Redesigning a minibinder against beta-lactamase HcpC

The surface covered by this binder is a largely helical face of beta-lactamase HcpC from Moraxella caprae, where aromatic and aliphatic side chains lie among charged and polar ones. The binder, a 68-residue miniprotein, presented two helices to it. All structures here were modelled, and whether binding rose or fell was a computational prediction that no experiment checked.

Target sequence: MFKKLSLLTAGLLLSVSVFANDLQDLIKKEKNGDIESQIELVDYYRHNQDNVNYLHWLEKVAYQGNKIAQYNLGQAYRVGDIVKQDYAQAIEWYLKSANQNYSESQFVLGSMYEHALGVERDYQKAMEWYLRASDNYHQEAMYNIGVMYDMGMGG

Starting binder: MHRDESIAVDIDLVEVVIENLKEEIKNASGEEKKELKAELKRKKKMLKHYEKWYKKAVKEREKEEAEQ

At the start, the binder's first helix set Leu13 against target Arg78, Phe107, Val108 and Ser111, while its second ran past target His115, Glu140, Tyr143 and Asn144. Each round was compared with the baseline, the best design up to that point.

Round 1 made Met46Glu in the second helix, and the predicted effect was strongly positive. Methionine had rested against target Tyr143 and Asn144. Glutamate kept the tyrosine contact and hydrogen-bonded to the asparagine, suggesting that a long side chain with a polar tip suited this partly polar spot. The variant became the baseline.

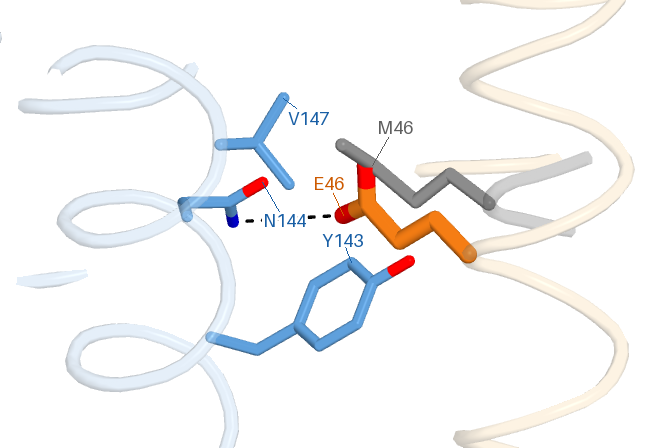
Met46Glu beside target Tyr143, Asn144 and Val147, with the old side chain gray, the new one orange and target residues blue. Dashes in these pictures mark polar contacts in a single prediction; the text counts only contacts that most of the models share.

Round 2 paired Arg42His with Glu46Asp in the same helix and was predicted to diminish binding greatly. No reliable pose emerged. Arg42 had lain against target Met151, and Glu46 had reached Tyr143 and Asn144. Both replacements were shorter and may have fallen short of these partners, but their effects could not be separated.

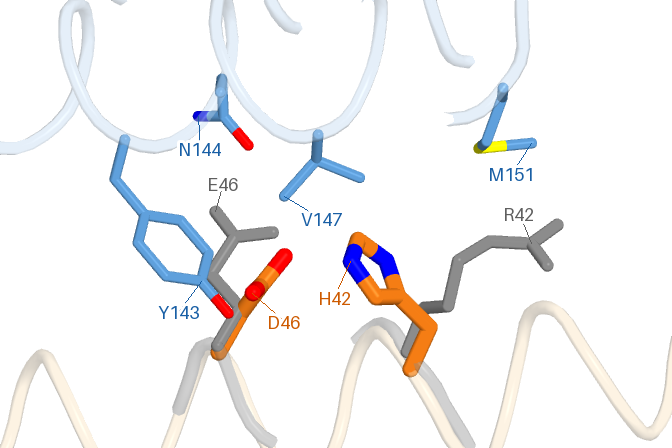
Arg42His and Glu46Asp laid onto the earlier pose, near target Tyr143, Asn144 and Met151.

Asp12Val, in the first helix, was predicted to be neutral in round 3. Aspartate had formed a salt bridge with target Arg78, whereas valine touched target Ile39 in a different binding pose. The tie therefore compared different arrangements and said little about the salt bridge itself. Asp12 stayed.

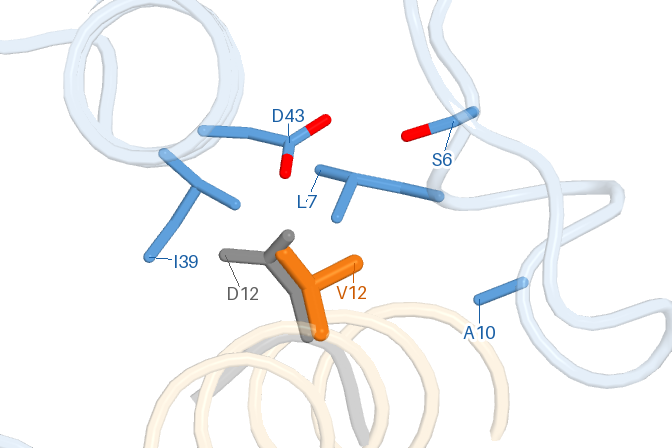
Asp12Val in the new pose, near target Leu7, Ala10 and Ile39.

Round 4 combined Ile11Glu in the first helix with Lys43Ser in the second, giving what was expected to be a much weaker binder. Ile11 had only grazed target Phe2, but Lys43 had made a salt bridge to target Glu114 and both hydrogen-bonded to and leaned on His115. Serine lacks that reach and charge, which may help explain why the variant could not be placed with confidence.

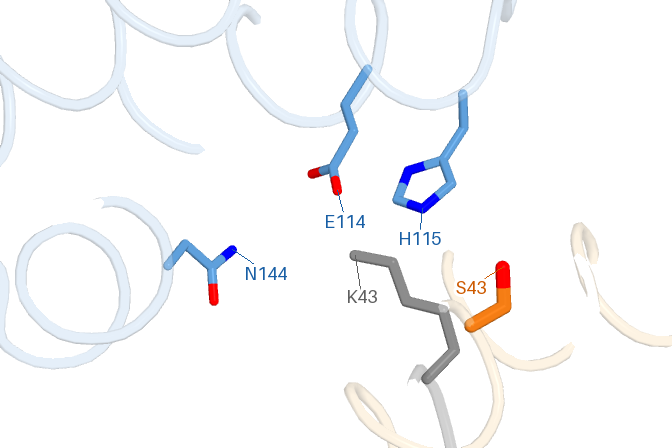
Lys43Ser near target Glu114, His115 and Asn144.

In round 5, Met1Ser, Arg3Leu, Lys43Asn and Trp53Gln were together predicted to be highly deleterious. The pose became uncertain. Met1, on the terminal loop, had made only glancing contacts, but Arg3 had bonded to target Gln139 and Glu140, Lys43 to Glu114 and His115, and Trp53 had covered Gln139, Glu140 and Tyr143. Removing positive charges near glutamates and removing a large ring were both plausible costs.

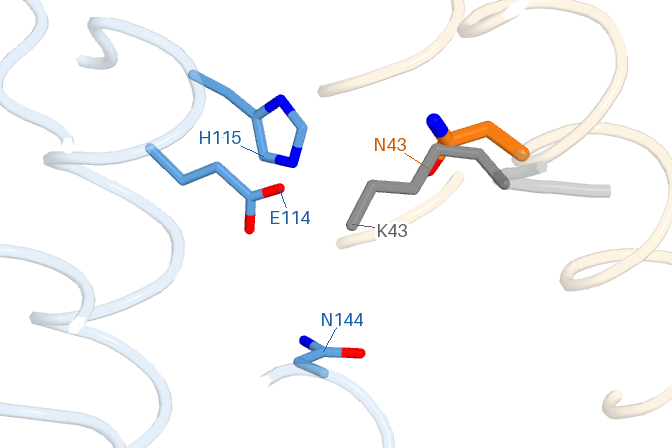
Lys43Asn near target Glu114, His115 and Asn144.

Round 6 tested Asp10Ser in the first helix, with a neutral predicted effect. Aspartate had hydrogen-bonded to target His138 but sat close to the like charges of Glu104 and Glu140. Serine gave up both the bond and the repulsion while still touching Phe107 and Glu140. Elsewhere, binder Glu46 lost its bond to target Asn144. Gains and losses may have cancelled, and the baseline was unchanged.

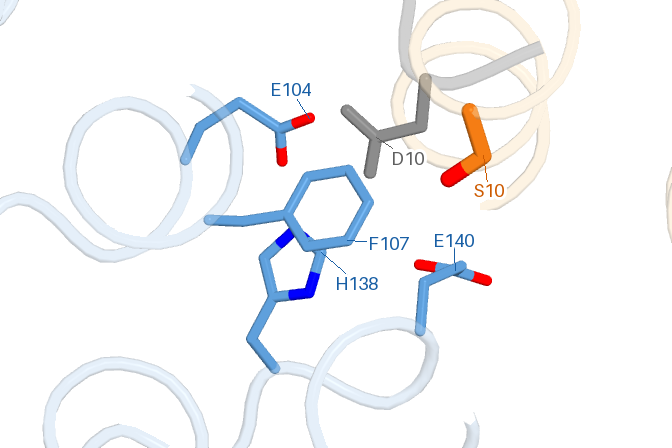
Asp10Ser among target Glu104, Phe107, His138 and Glu140.

Round 7 brought together His2Arg, Asp10Ser, Asn27Glu and Tyr50His, and the set was predicted to boost binding. Positions 2, in the terminal loop, and 27, in the first helix, had no lasting target contact before or after. Ser10 again removed a charge near the target's glutamates. In the second helix, Tyr50 had touched target Phe107 and Glu140 and bonded to Asn144, whereas histidine settled against Tyr143. The pose shifted, with binder Ser6 gaining a hydrogen bond to target His138 and Glu46 losing its bond to Asn144. No single substitution could be credited, and all four entered the baseline.

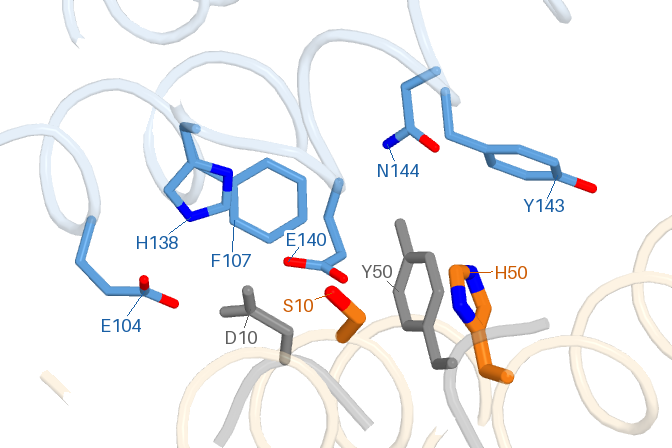
Asp10Ser and Tyr50His near target Phe107, Glu140, Tyr143 and Asn144.

For round 8, Arg3Lys and Val9Lys in the first helix joined Glu39Lys and His49Phe in the second, and the predicted effect was strongly negative. There was no dependable pose. Arg3 had engaged target Gln139 and Glu140, and lysine keeps its charge but offers fewer hydrogen-bonding options. Val9 had sat loosely among target Tyr71, Arg78, Phe107 and their neighbours, while Glu39 and His49 had only brushed Met151 and Tyr143, respectively.

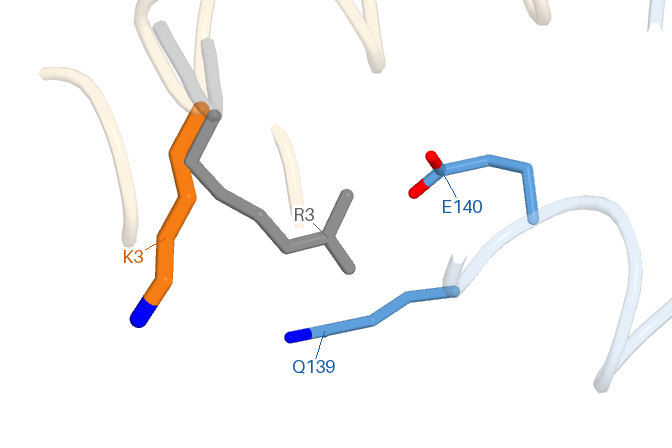
Arg3Lys laid onto the earlier pose, beside target Gln139 and Glu140.

Round 9 introduced Ile7Met, Glu39Gln, Arg42Glu and Lys43Leu, which were predicted to diminish binding sharply. Ile7 and Glu39 had been marginal to the interface. In the second helix, however, the charge was reversed at Arg42, next to target Met151, and leucine could not replace the hydrogen bond from Lys43 to target His115. Either might have contributed to the lack of a credible pose.

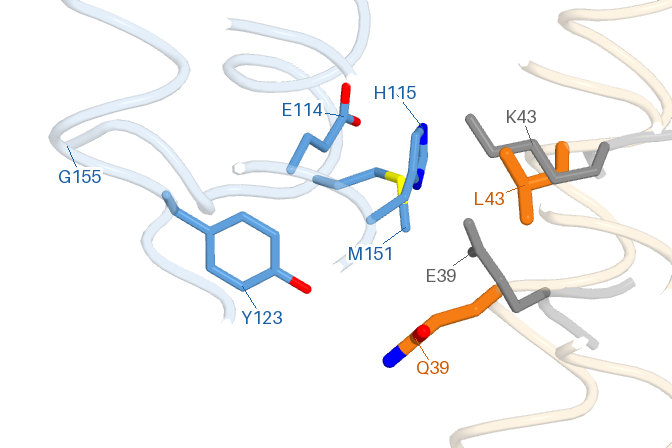
Lys43Leu and Glu39Gln near target Glu114, His115 and Met151.

Val9Lys and Glu39Lys made up round 10, and this variant was expected to be a far weaker binder. It too had no trustworthy pose, so the pair was enough to cause a loss without the other round 8 substitutions. Although Val9 made only light contacts, a long cation there could be crowded by target Phe107 and Val108 and repelled by Arg78. An effect of the charge reversal at position 39 remained possible.

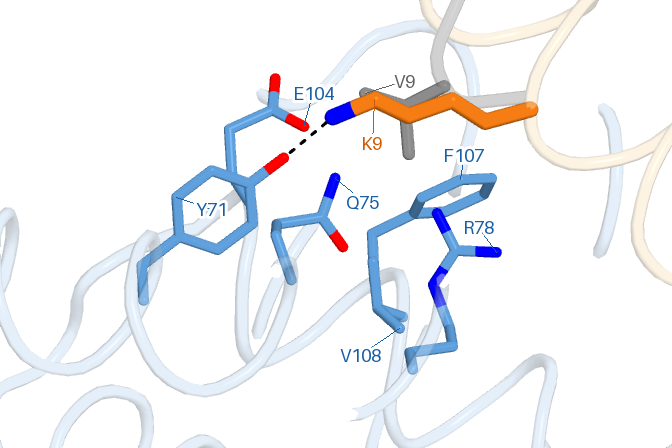
Val9Lys among target Tyr71, Arg78, Glu104, Phe107 and Val108.

Round 11 made the reversion Ser10Asp, which was predicted to be strongly deleterious. Aspartate still touched target Phe107 and Glu140 but returned a negative charge to the vicinity of Glu104 and Glu140. Binder Leu13 also lost contact with target Ser111, and Trp53 with Tyr143. Since the same exchange had been neutral in round 6, the cost of this charge apparently depended on the surrounding sequence and pose.

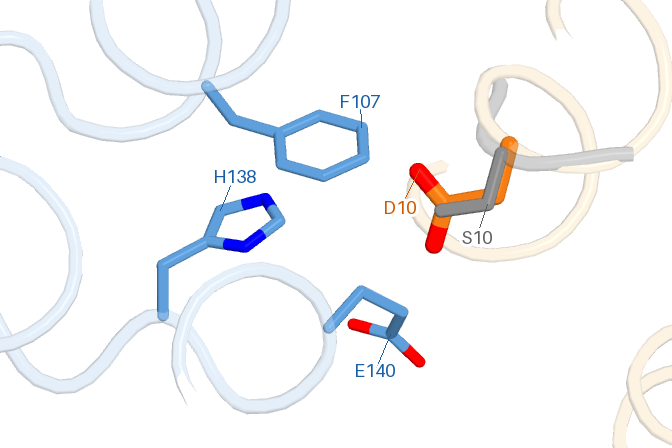
Ser10Asp near target Phe107, His138 and Glu140.

The predicted effect of Leu13Ala, in round 12, was also strongly negative. From the first helix, leucine had filled the space between target Arg78, Phe107, Val108 and Ser111. Alanine touched His115 instead, and as the pose shifted, binder Arg3 lost its packing on target Gln139 and Lys43 its bond to His115. Leucine's nonpolar bulk probably helped hold the binder in register.

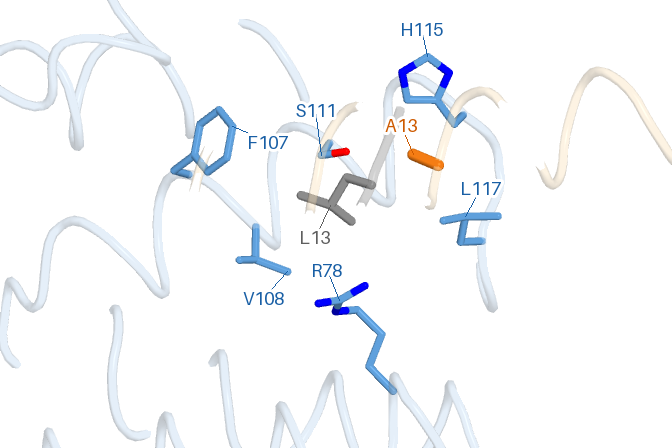
Leu13Ala near target Arg78, Phe107, Val108, Ser111 and His115.

Round 13 tried Lys34Glu in the second helix and was predicted to leave binding about the same. Neither side chain had a persistent target contact, consistent with a position away from the interface. Binder Glu15 picked up a contact with target Met1, but the substitution was not kept.

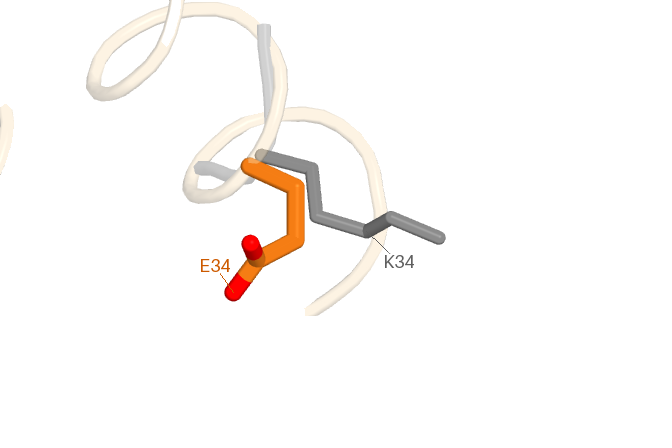
Lys34Glu, with no target residue close enough to be drawn.

In round 14, Glu5Phe and Val14Ile, both in the first helix, were predicted to be beneficial. Glu5 had made no stable contact, whereas phenylalanine nestled against target Leu8, Thr9, Tyr71 and Glu104. Position 14 stayed clear of the target. Binder Ser10 also gained a hydrogen bond to target Glu140, and Val9 closed onto Phe107, while Met1 left Tyr71 and Glu104. Burial of the new ring was a likely explanation, although it was never tested alone. Both substitutions joined the baseline.

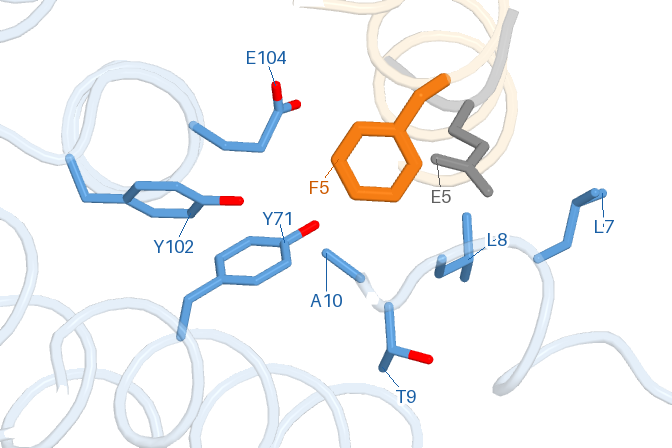
Glu5Phe among target Leu8, Thr9, Tyr71 and Glu104.

Ala8Lys, in the same helix, was predicted in round 15 to diminish binding considerably. Alanine had skimmed target Leu7 and Leu8, while lysine lay against both and hydrogen-bonded to the Leu7 backbone. Meanwhile, binder Asp12 lost its salt bridge to target Lys4, perhaps because the added positive charge disturbed it. The contacts explained the size of the loss poorly, showing that extra contact need not improve a design.

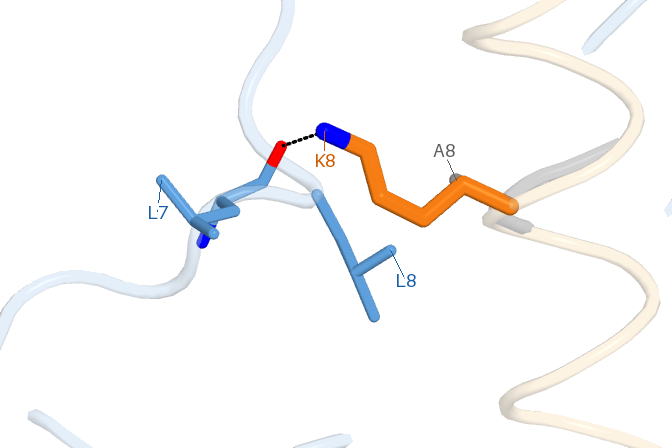
Ala8Lys beside target Leu7 and Leu8.

Round 16 changed the first helix with Phe5Leu, Ile7Leu, Ala8Glu and Val9Ala, and a much weaker binder was expected. No convincing pose was found. Ile7 and Ala8 had been peripheral, but Phe5 had occupied the patch by target Leu8 and Tyr71, and Val9 had met Glu104 and Phe107. Shrinking both may have left that surface poorly filled.

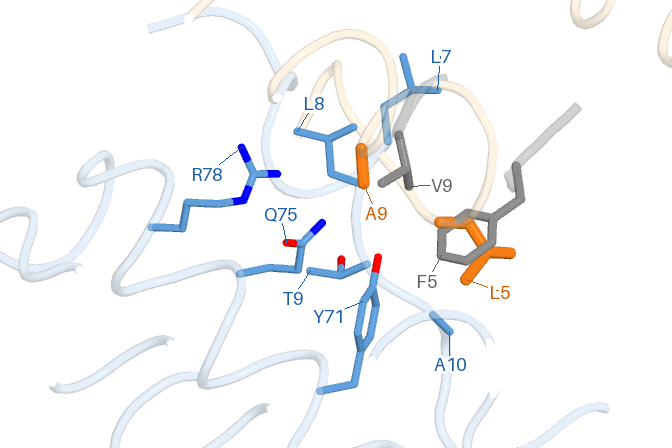
Phe5Leu and Val9Ala laid onto the earlier pose, near target Leu8, Tyr71 and Arg78.

With Val9Lys and Leu13Asp in round 17, the predicted effect was heavily negative. The binder adopted another pose, in which Asp13 formed a salt bridge with target Arg78 and a hydrogen bond with Ser111, and Lys9 made only faint contacts. Valine and leucine had both pressed on target Phe107, and the new polar bonds apparently could not make up for that packing.

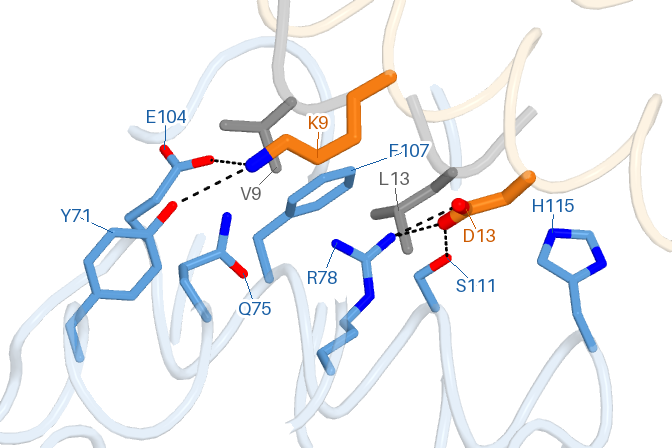
Leu13Asp and Val9Lys near target Arg78, Phe107 and Ser111.

Round 18 combined Phe5Glu, Ser6Thr, Ser10Pro and Glu39Lys and was predicted to be severely deleterious. The pose was unresolved. The set replaced the Phe5 ring with an acid near target Glu104, added a branch where Ser6 had bonded to Glu104 and His138, and removed the Ser10 hydroxyl that had bonded to Glu140. Proline also tends to disrupt helices, so several causes were possible.

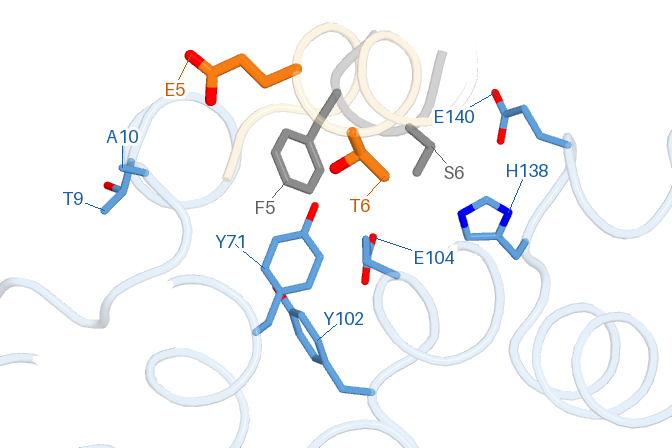
Phe5Glu and Ser6Thr near target Tyr71, Glu104 and His138.

Round 19 tested Ser10Asp on the current baseline, where it was predicted to diminish binding greatly. Serine had been hydrogen-bonded to target Glu140. Aspartate would normally be unable to donate that bond and would repel the glutamate, a likely reason why no reliable pose remained.

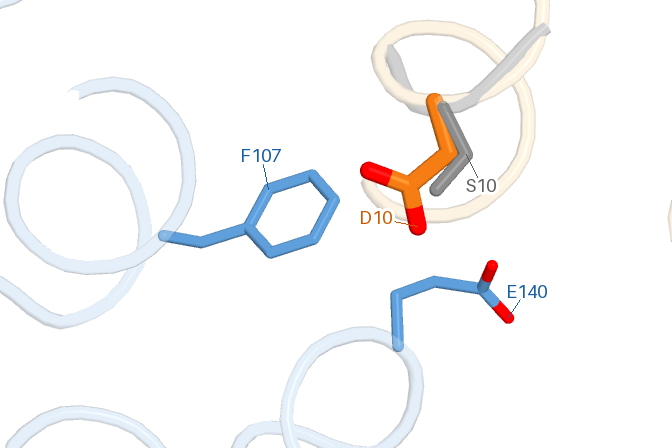
Ser10Asp laid onto the earlier pose, near target Phe107 and Glu140.

The round 14 design was the best overall and was expected to be a much stronger binder than the start, with a confidently modelled interface. It carried His2Arg, Glu5Phe, Asp10Ser, Val14Ile, Asn27Glu, Met46Glu and Tyr50His.

Final binder: MRRDFSIAVSIDLIEVVIENLKEEIKEASGEEKKELKAELKRKKKELKHHEKWYKKAVKEREKEEAEQ

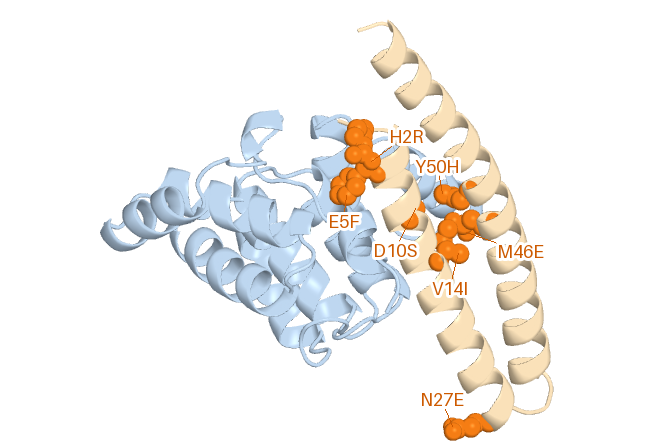
The final complex, with the target pale blue, the binder pale orange and the side chains that differ from the start as orange spheres.

On the binder's first helix, the predictions favored nonpolar packing: leucine at 13 against target Arg78, Phe107 and Ser111 and, on evidence from combined substitutions, phenylalanine at 5 by Leu8 and Tyr71 and valine at 9 by Phe107. Facing target Glu104, His138 and Glu140, the best design used small, uncharged hydrogen-bond donors at 6 and 10, while its Asp12 paired with target Lys4 and Arg78. On the second helix, the predictions favored glutamate over methionine at 46, which joined His50 and Trp53 around target Tyr143. They argued against alanine at 13, lysine at 8 and, once the pose had shifted, aspartate at 10. Placing lysine at 9 or replacing Lys43 also fared badly, though only ever in combination with other substitutions.